# Shaping an antibody against stage V sporulation protein S

How does an antibody grip a surface with so few large side chains? This site on stage V sporulation protein S combines small helical residues, a polar asparagine and serine, and two tyrosines near a proline, so a binder must reconcile hydrogen bonding with close nonpolar packing. All structures and binding outcomes here are computed, not measured.

The target sequence is: MSIKSEILKVSSESNPNSLAGAIAAVVKEGREAEVQAIGAGAVNQAVKAVAIARGYVAPYGMDLVCVPGFKKLELDDGIRTAMVLIVGRR

The starting antibody Fv is: VH: QVQLVQSGSELKKPGASVRISCKASGYTITEEPMNWVRQAPGQGLEWMGWIYKDPSNPTYAQAFTGRFVFSLDTSVNTAYLQINSLEAGDTAVYYCARPGGPNPFVFGYWGQGTLVTVSS VL: QSALTQPPSASGSPGQSVTISCTGTSSDDVFISGASWYQQHPGSAPKLIIYEDSKRPSGVPDRFSGSKSGNTASLTVSGLQAEDEADYYCSSLDANNVVVFGGGTKLTVL

Structure prediction before any mutation:
């Protein structure tokens, strides 16, 4: 059975608590979250959200890890390189 | 439709024990952690800890290690708080509470509270 | 001693706005899970009115609003009504996964 990822797009203005809630919900369903962030501010919010999400899933006996990578995204103003965090249950 | 109904008030003497029940309906208690919150008369809210489905996993706030015991009975969909060796300082309203959303430490559902009075 | 400090009281007249503050006692990580606010009328259980700094659960009027800047969260009650007279508690999760409540603010409607 393949695990389908959920794409979560992040900006420097994203609320890390809301993003953490979304990550936790995806992982509790047995899926992975693909967190996409362009630029330093967005990456900061994405990493904070993963750290918070670890706290949200800990009462359920889960531990999260993330694997960073790069992905080229085709946007309205051209191709941009995003940091991607693949977040899942260990 | 989630509802938490607690047992009635208790009047106890120092040294006794009390067990407060929190019966859940509208969900199965093994789906979400159950939290306990204390409020002494005229005072604020104080988080006591939580228990989640496996009884080997209770977490107690530092002030509540020892005399306070959380448990679950899944056959009657009920959480329990037992307080042993009651002291006068244990006089308070005790609430059960559970998450309303993906953050398990934000309590969307509360029991009505159980007053425990400890008096000589 | 709470890691979240609230004023012990606040007051306003009907129709006015009142803001209640909630400040972390250090610049540490007291607001890890964002800020939540609970309303408690005498003899009743607390009721969640704000979570994730500014979101309202269903059924909470939009005259209740929340914000957070740095280590200070704020609850604003606009269009103040008599039924808003209650105790208000802020809450968050600290870095050790400990739930913290502020000391509470008694709101009086004059």
């Amino acid at each position: 059975m393949s695990i389908k990822s959920e794409i979560l797009k992040v900006s420097s203005e994203s609320n890390p608590n809301s993003l953490a809630g979304a990550i936790a919900a995806v992982v509790k369903e047995g899926r992975e979250a693909e967190v996409q962030a362009i630029g330093a501010g967005a990456v900061n919010q994405a990493v904070k959200a993963v750290a918070i999400a670890r706290g949200y899933v800990a009462p359920y006996g889960m531990d999260l890890v993330c694997v960073p990578g790069f992905k080229k995204l085709e946007l309205d103003d051209g191709i941009r390189t995003a940091m991607v965090l693949i977040v899942g249950r260990r | 439709q989630v509802q938490l109904v607690q047992s009635g008030s208790e009047l106890k003497k120092p040294g006794a024990s009390v067990r407060i029940s929190c019966k859940a309906s509208g969900y199965t208690i093994t789906e979400e952690p159950m939290n306990w919150v204390r409020q002494a008369p005229g005072q604020g809210l104080e988080w006591m800890g939580w228990i989640y489905k496996d009884p080997s996993n209770p977490t107690y706030a530092q002030a509540f290690t020892g005399r306070f015991v959380f448990s679950l009975d899944t056959s009657v969909n009920t959480a329990y708080l037992q307080i042993n060796s009651l002291e006068a300082g244990d006089t308070a309203v005790y609430y059960c509470a559970r998450p309303g959303g993906p953050n398990p430490f934000v309590f969307g559902y509360w029991g009505q509270g159980t007053l425990v009075t400890v008096s000589s | 001693q709470s890691a979240l400090t609230q004023p012990p009281s606040a007051s306003g007249s009907p129709g006015q706005s009142v803001t209640i503050s909630c400040t972390g006692t250090s610049s540490d990580d007291v607001f890890i899970s964002g800020a939540s606010w609970y309303q408690q009328h005498p003899g009743s259980a607390p009721k969640l009115i704000i979570y994730e700094d500014s979101k309202r659960p269903s059924g909470v009027p939009d005259r209740f609003s929340g914000s957070k800047s740095g280590n200070t969260a704020s609850l604003t009650v606009s269009g103040l009504q008599a039924e808003d007279e209650a105790d208000y508690y802020c809450s968050s999760l600290d870095a050790n996964n400990v739930v913290v409540f502020g000391g509470g603010t008694k709101l009086t409607v004059l």

The prefixes H: and L: mark the antibody's heavy and light chains, each numbered sequentially, and unprefixed residues belong to the target. The starting design is the first running best.

## 1. H:Y52D and L:K55E

H:Y52, in CDR-H2, packs against Y60, while L:K55, in CDR-L2, only grazes S18. Scoring these swaps suggests much poorer binding, and the variant is dropped. No reliable pose emerges. Losing an aromatic contact and adding two acids are both plausible causes.

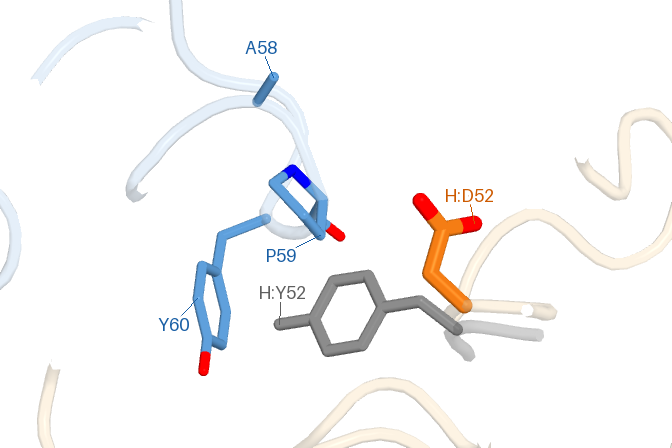
H:Y52D beside A58, P59 and Y60, with the old side chain gray, the new one orange and target residues blue. The close-ups each come from a single predicted structure, whose polar contacts are dashed; the text goes by what most predictions agree on, which may be fewer bonds.

## 2. H:Y52F and L:D53S

H:Y52 rests on Y60, and L:D53, in CDR-L2, brushes N15 and N17. The pair is predicted to be neutral for binding and is not kept. H:F52 still packs on Y60, while L:S53 has no steady contact. The ring at H:52 probably matters more than its hydroxyl.

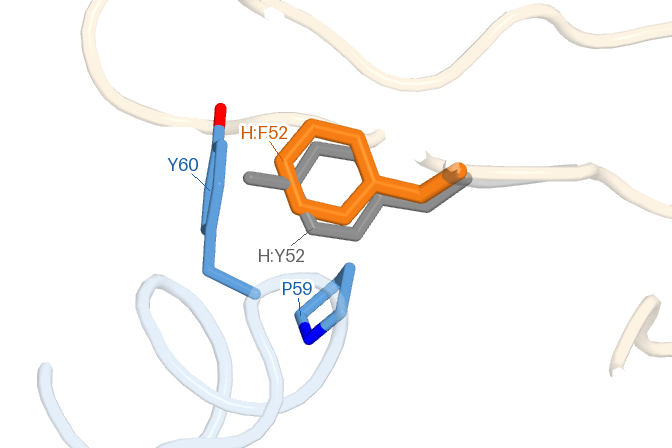
H:Y52F beside P59 and Y60.

## 3. L:G34M and L:E52T

L:G34, in CDR-L1, hydrogen-bonds to N17 through its backbone, and L:E52, in CDR-L2, bonds to and packs against S18. After these swaps, the binder is expected to lose much affinity relative to the running best. It finds no dependable pose. Methionine may crowd the space around glycine, or threonine may fall short of S18.

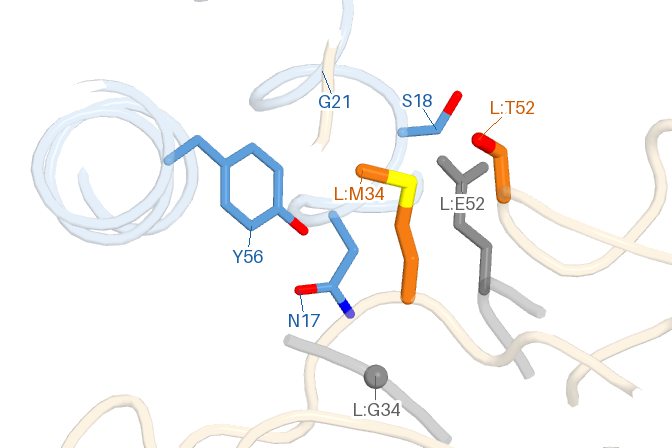
L:G34M and L:E52T near N17, S18, G21 and Y56.

## 4. H:W50V and H:N103L

H:W50, in CDR-H2, packs on P59, and H:N103, in CDR-H3, both packs against and hydrogen-bonds to Y56. With these swaps, the modelled binder engages the target less readily. Its pose is uncertain. Valine lacks tryptophan's broad face and leucine lacks asparagine's polar amide, so either could be responsible.

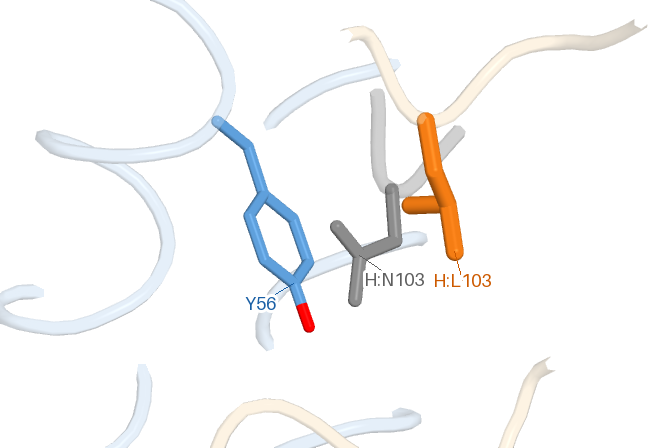
H:N103L beside Y56.

## 5. H:Y52V and H:N103I

These swaps replace the ring against Y60 and the amide bonded to Y56. Scoring them suggests poorer binding, so the starting design stays. Again no trustworthy pose forms, perhaps because branched aliphatic groups reproduce neither interaction.

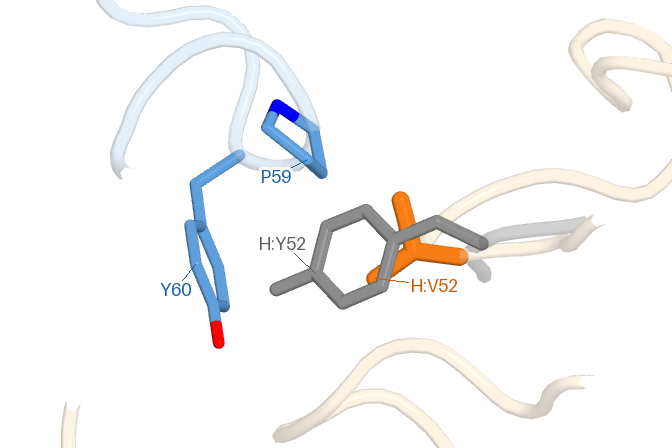
H:Y52V beside P59 and Y60.

## 6. H:T28S and L:S33D

H:T28, in CDR-H1, has no steady target contact, while L:S33, in CDR-L1, packs on Y56. The pair is predicted to be favorable for binding and becomes the running best. H:S28 remains out of contact, and L:D33 still packs on Y56. These contacts do not explain the gain or show which swap provides it.

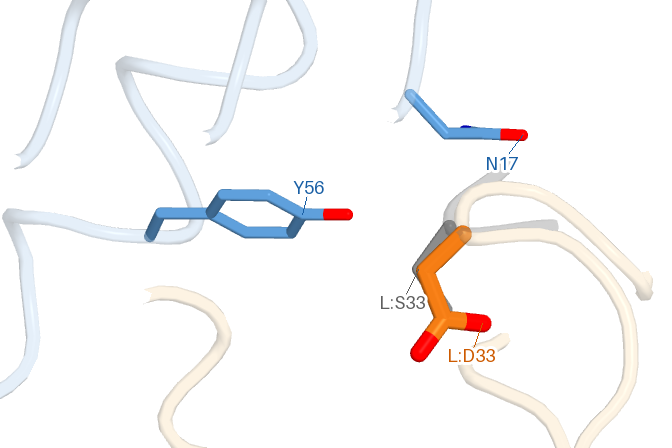
L:S33D beside N17 and Y56.

## 7. H:Y52P

This time the tyrosine that packs on Y60 is replaced alone. After H:Y52P, the binder is expected to have lower affinity than the running best. Proline merely grazes P59 and leaves Y60 behind. Lost aromatic packing is the likely cost, though proline may also strain the loop.

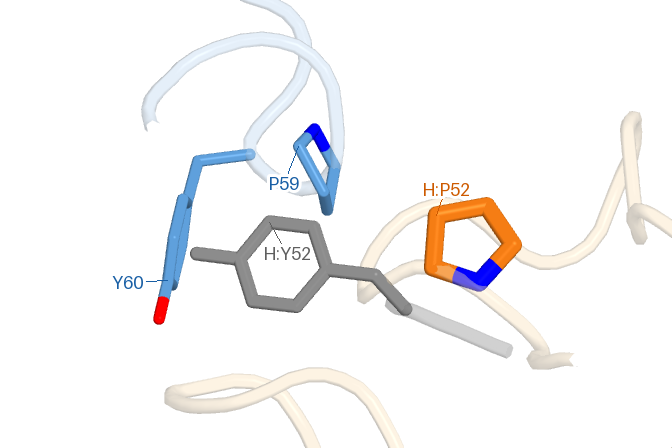
H:Y52P beside P59 and Y60.

## 8. H:P33V and L:N97S

H:P33, in CDR-H1, packs on Y60, and L:N97, in CDR-L3, lightly touches G55. Carrying both swaps, the modelled binder engages the target more readily and becomes the running best. H:V33 keeps the Y60 contact, L:S97 makes no steady contact, and H:P104 stops packing on P59. Valine may fit the tyrosine better, but neither swap is tested alone.

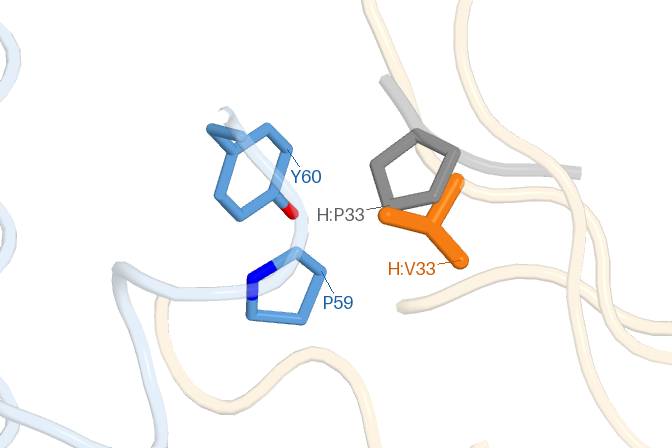
H:P33V beside P59 and Y60.

## 9. H:Y52T and L:E52D

H:Y52 lies against Y60, while L:E52 now packs on N17 and bonds to S18. Scoring these swaps suggests poorer binding. L:D52 keeps both contacts, H:T52 bonds to the P59 backbone, and H:P55 reaches Y60. However, neither H:52 nor H:E32 packs on Y60 any longer, which may outweigh the additions.

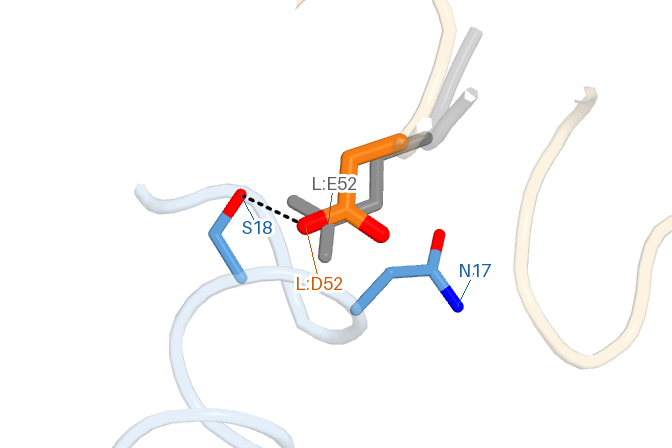
L:E52D beside N17 and S18.

## 10. H:N57R

H:N57, in CDR-H2, has no steady contact with the target. H:N57R is predicted to be neutral for binding and is not kept. Arginine finds no lasting partner either, so its extra length and charge apparently go unused.

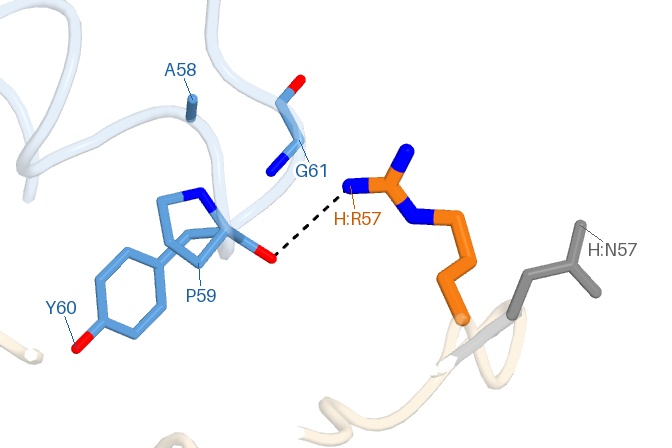
H:N57R near A58, P59, Y60 and G61.

## 11. H:P99A and L:D53H

H:P99, in CDR-H3, skims Y60, and L:D53 skims N15 and N17. After these swaps, the binder is expected to lose affinity relative to the running best. Neither new residue holds a contact. H:E32 also stops packing on Y60, and the hydrogen bonds from H:N103 to Y56 and L:G34 to N17 disappear. A marginal residue may therefore help position more important ones.

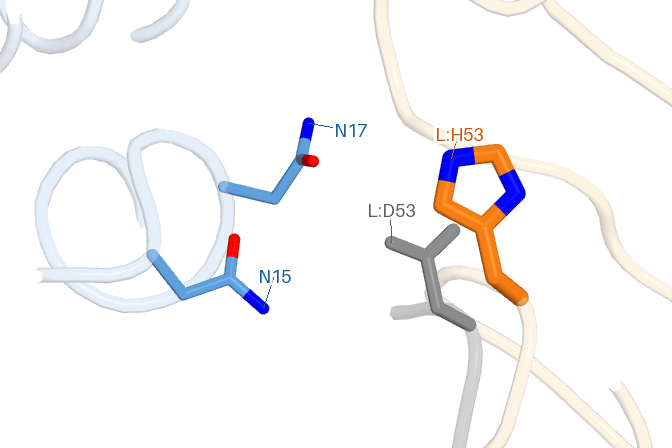
L:D53H near N15 and N17.

## 12. L:I32D

In the running best, L:I32 of CDR-L1 only brushes N17 and I52. With L:I32D, the modelled binder engages the target less readily. L:D32 makes a backbone hydrogen bond to N17 and H:P104 regains P59, but L:D33 loses Y56 and L:G34 loses its N17 bond. An acid next to L:D33 may rearrange the loop, and it is a poor partner for nonpolar I52.

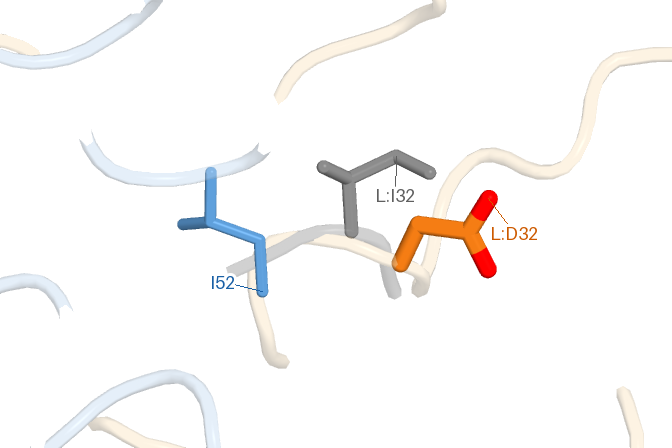
L:I32D beside I52.

## 13. L:E52D and L:K55P

Both L:E52 and L:K55 hydrogen-bond to S18 in the running best, and L:E52 also packs on N17. Scoring the two swaps suggests poorer binding. L:D52 retains only the N17 packing, and L:P55 has no steady contact. Losing both S18 bonds is the likely cost, although aspartate did reach S18 in variant 9, with the lysine present.

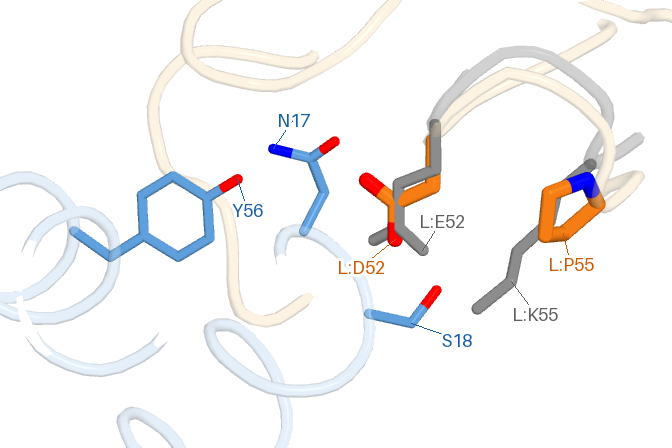
L:E52D and L:K55P near N17, S18 and Y56.

## 14. H:N103I and H:F105Y

In CDR-H3, H:N103 bonds to and packs on Y56, while H:F105 packs on P59. The pair is predicted to be strongly unfavorable for binding. H:I103 packs on Y56 without the hydrogen bond, and H:Y105 only grazes G55 and P59.

Elsewhere, H:P104 gains packing on P59 and L:I32 on I52, but L:G34 and L:E52 lose their hold on N17. The missing amide is a recurring suspect, though the added hydroxyl could also displace the ring from P59.

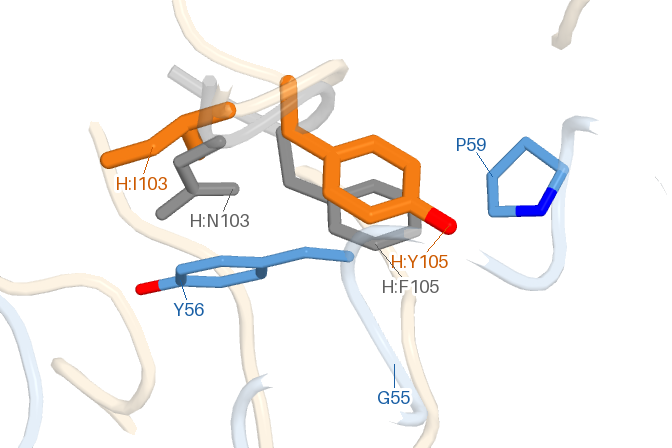
H:N103I and H:F105Y near G55, Y56 and P59.

## 15. H:Y52Q and H:P102Y

H:Y52 packs on Y60, and H:P102, in CDR-H3, sits against G21. After these swaps, the binder is expected to show a large loss in affinity. Yet H:Q52 packs on Y60 and bonds to the P59 backbone, H:Y102 packs on G21 and Y56, and H:P104 regains P59. The contacts do not explain the loss. Glutamine may be a poor substitute for a ring, or tyrosine too bulky near G21.

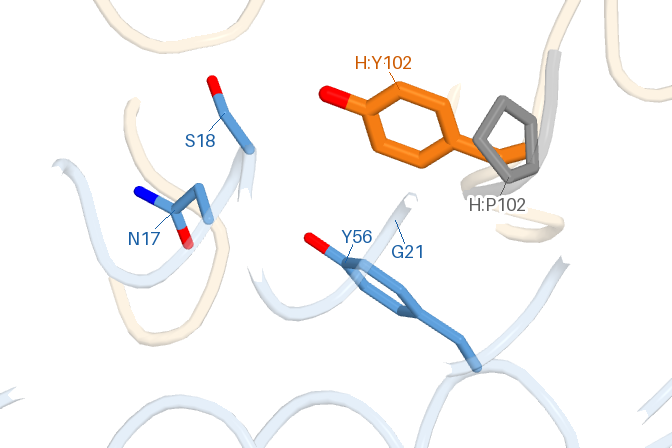
H:P102Y near N17, S18, G21 and Y56.

## 16. H:W50L and L:D33L

H:W50 packs on P59, and L:D33 on Y56. With leucine at both positions, the modelled binder engages the target less readily. H:L50 still packs on P59, joined by H:P104, while L:L33 trades Y56 for packing on I52 and a backbone bond to N17. The smaller surface against P59 or the departure from Y56 could account for the loss.

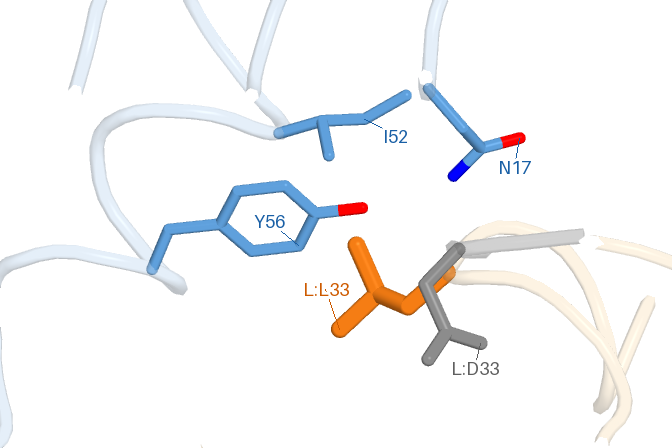
L:D33L near N17, I52 and Y56.

## 17. H:P102I

The proline packed against G21 is now replaced alone. Scoring H:P102I suggests better binding, and it becomes the running best. Isoleucine packs on G21, A24 and A25, although L:G34 loses its backbone bond to N17. Glycine and alanines leave a shallow nonpolar patch on the helix, which a branched hydrocarbon probably covers better than proline does.

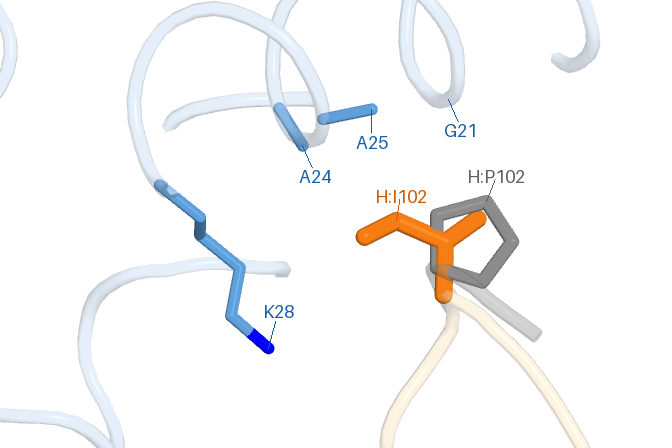
H:P102I near G21, A24, A25 and K28.

## What this target wants from a binder

The best design overall is variant 17, which carries H:T28S, H:P33V, H:P102I, L:S33D and L:N97S. It is predicted to bind far better than the start, with a confidently modelled interface.

Its sequence is: VH: QVQLVQSGSELKKPGASVRISCKASGYSITEEVMNWVRQAPGQGLEWMGWIYKDPSNPTYAQAFTGRFVFSLDTSVNTAYLQINSLEAGDTAVYYCARPGGINPFVFGYWGQGTLVTVSS VL: QSALTQPPSASGSPGQSVTISCTGTSSDDVFIDGASWYQQHPGSAPKLIIYEDSKRPSGVPDRFSGSKSGNTASLTVSGLQAEDEADYYCSSLDANSVVVFGGGTKLTVL

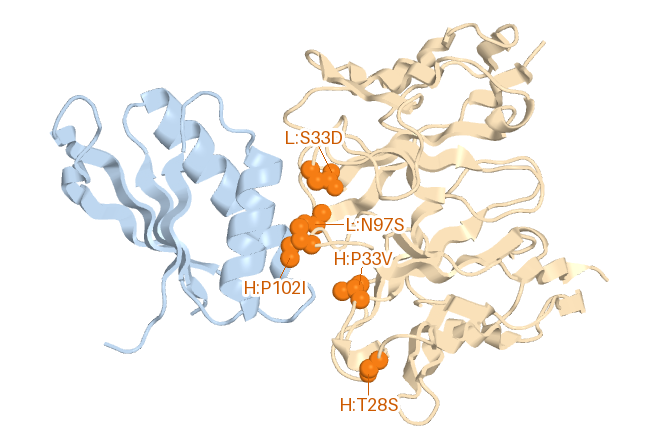
The final complex, with the target pale blue, the binder pale orange and side chains that differ from the start as orange spheres.

The predictions favor nonpolar packing around the target's loop. Y60 is met by an aromatic ring at H:52, along with H:V33, H:P104 and the hydrogen-bonding H:E32, while H:W50 and H:F105 cover P59. On the helix, they favor a branched aliphatic side chain at H:102 over G21, A24 and A25, the only gain traced to a single swap.

They also favor keeping polar partners: the H:N103 amide for Y56, with L:D33 packed against the same ring, and L:E52 and L:K55 for S18. L:I32 supplies a backbone bond to N17.

The modelled results argue against a nonaromatic residue at H:52 or an acid at L:32. Aliphatic replacements for H:N103 or H:W50 also look risky, though these appear only in paired swaps. An added contact is not enough to justify a swap, since several variants gain hydrogen bonds and still lose predicted affinity.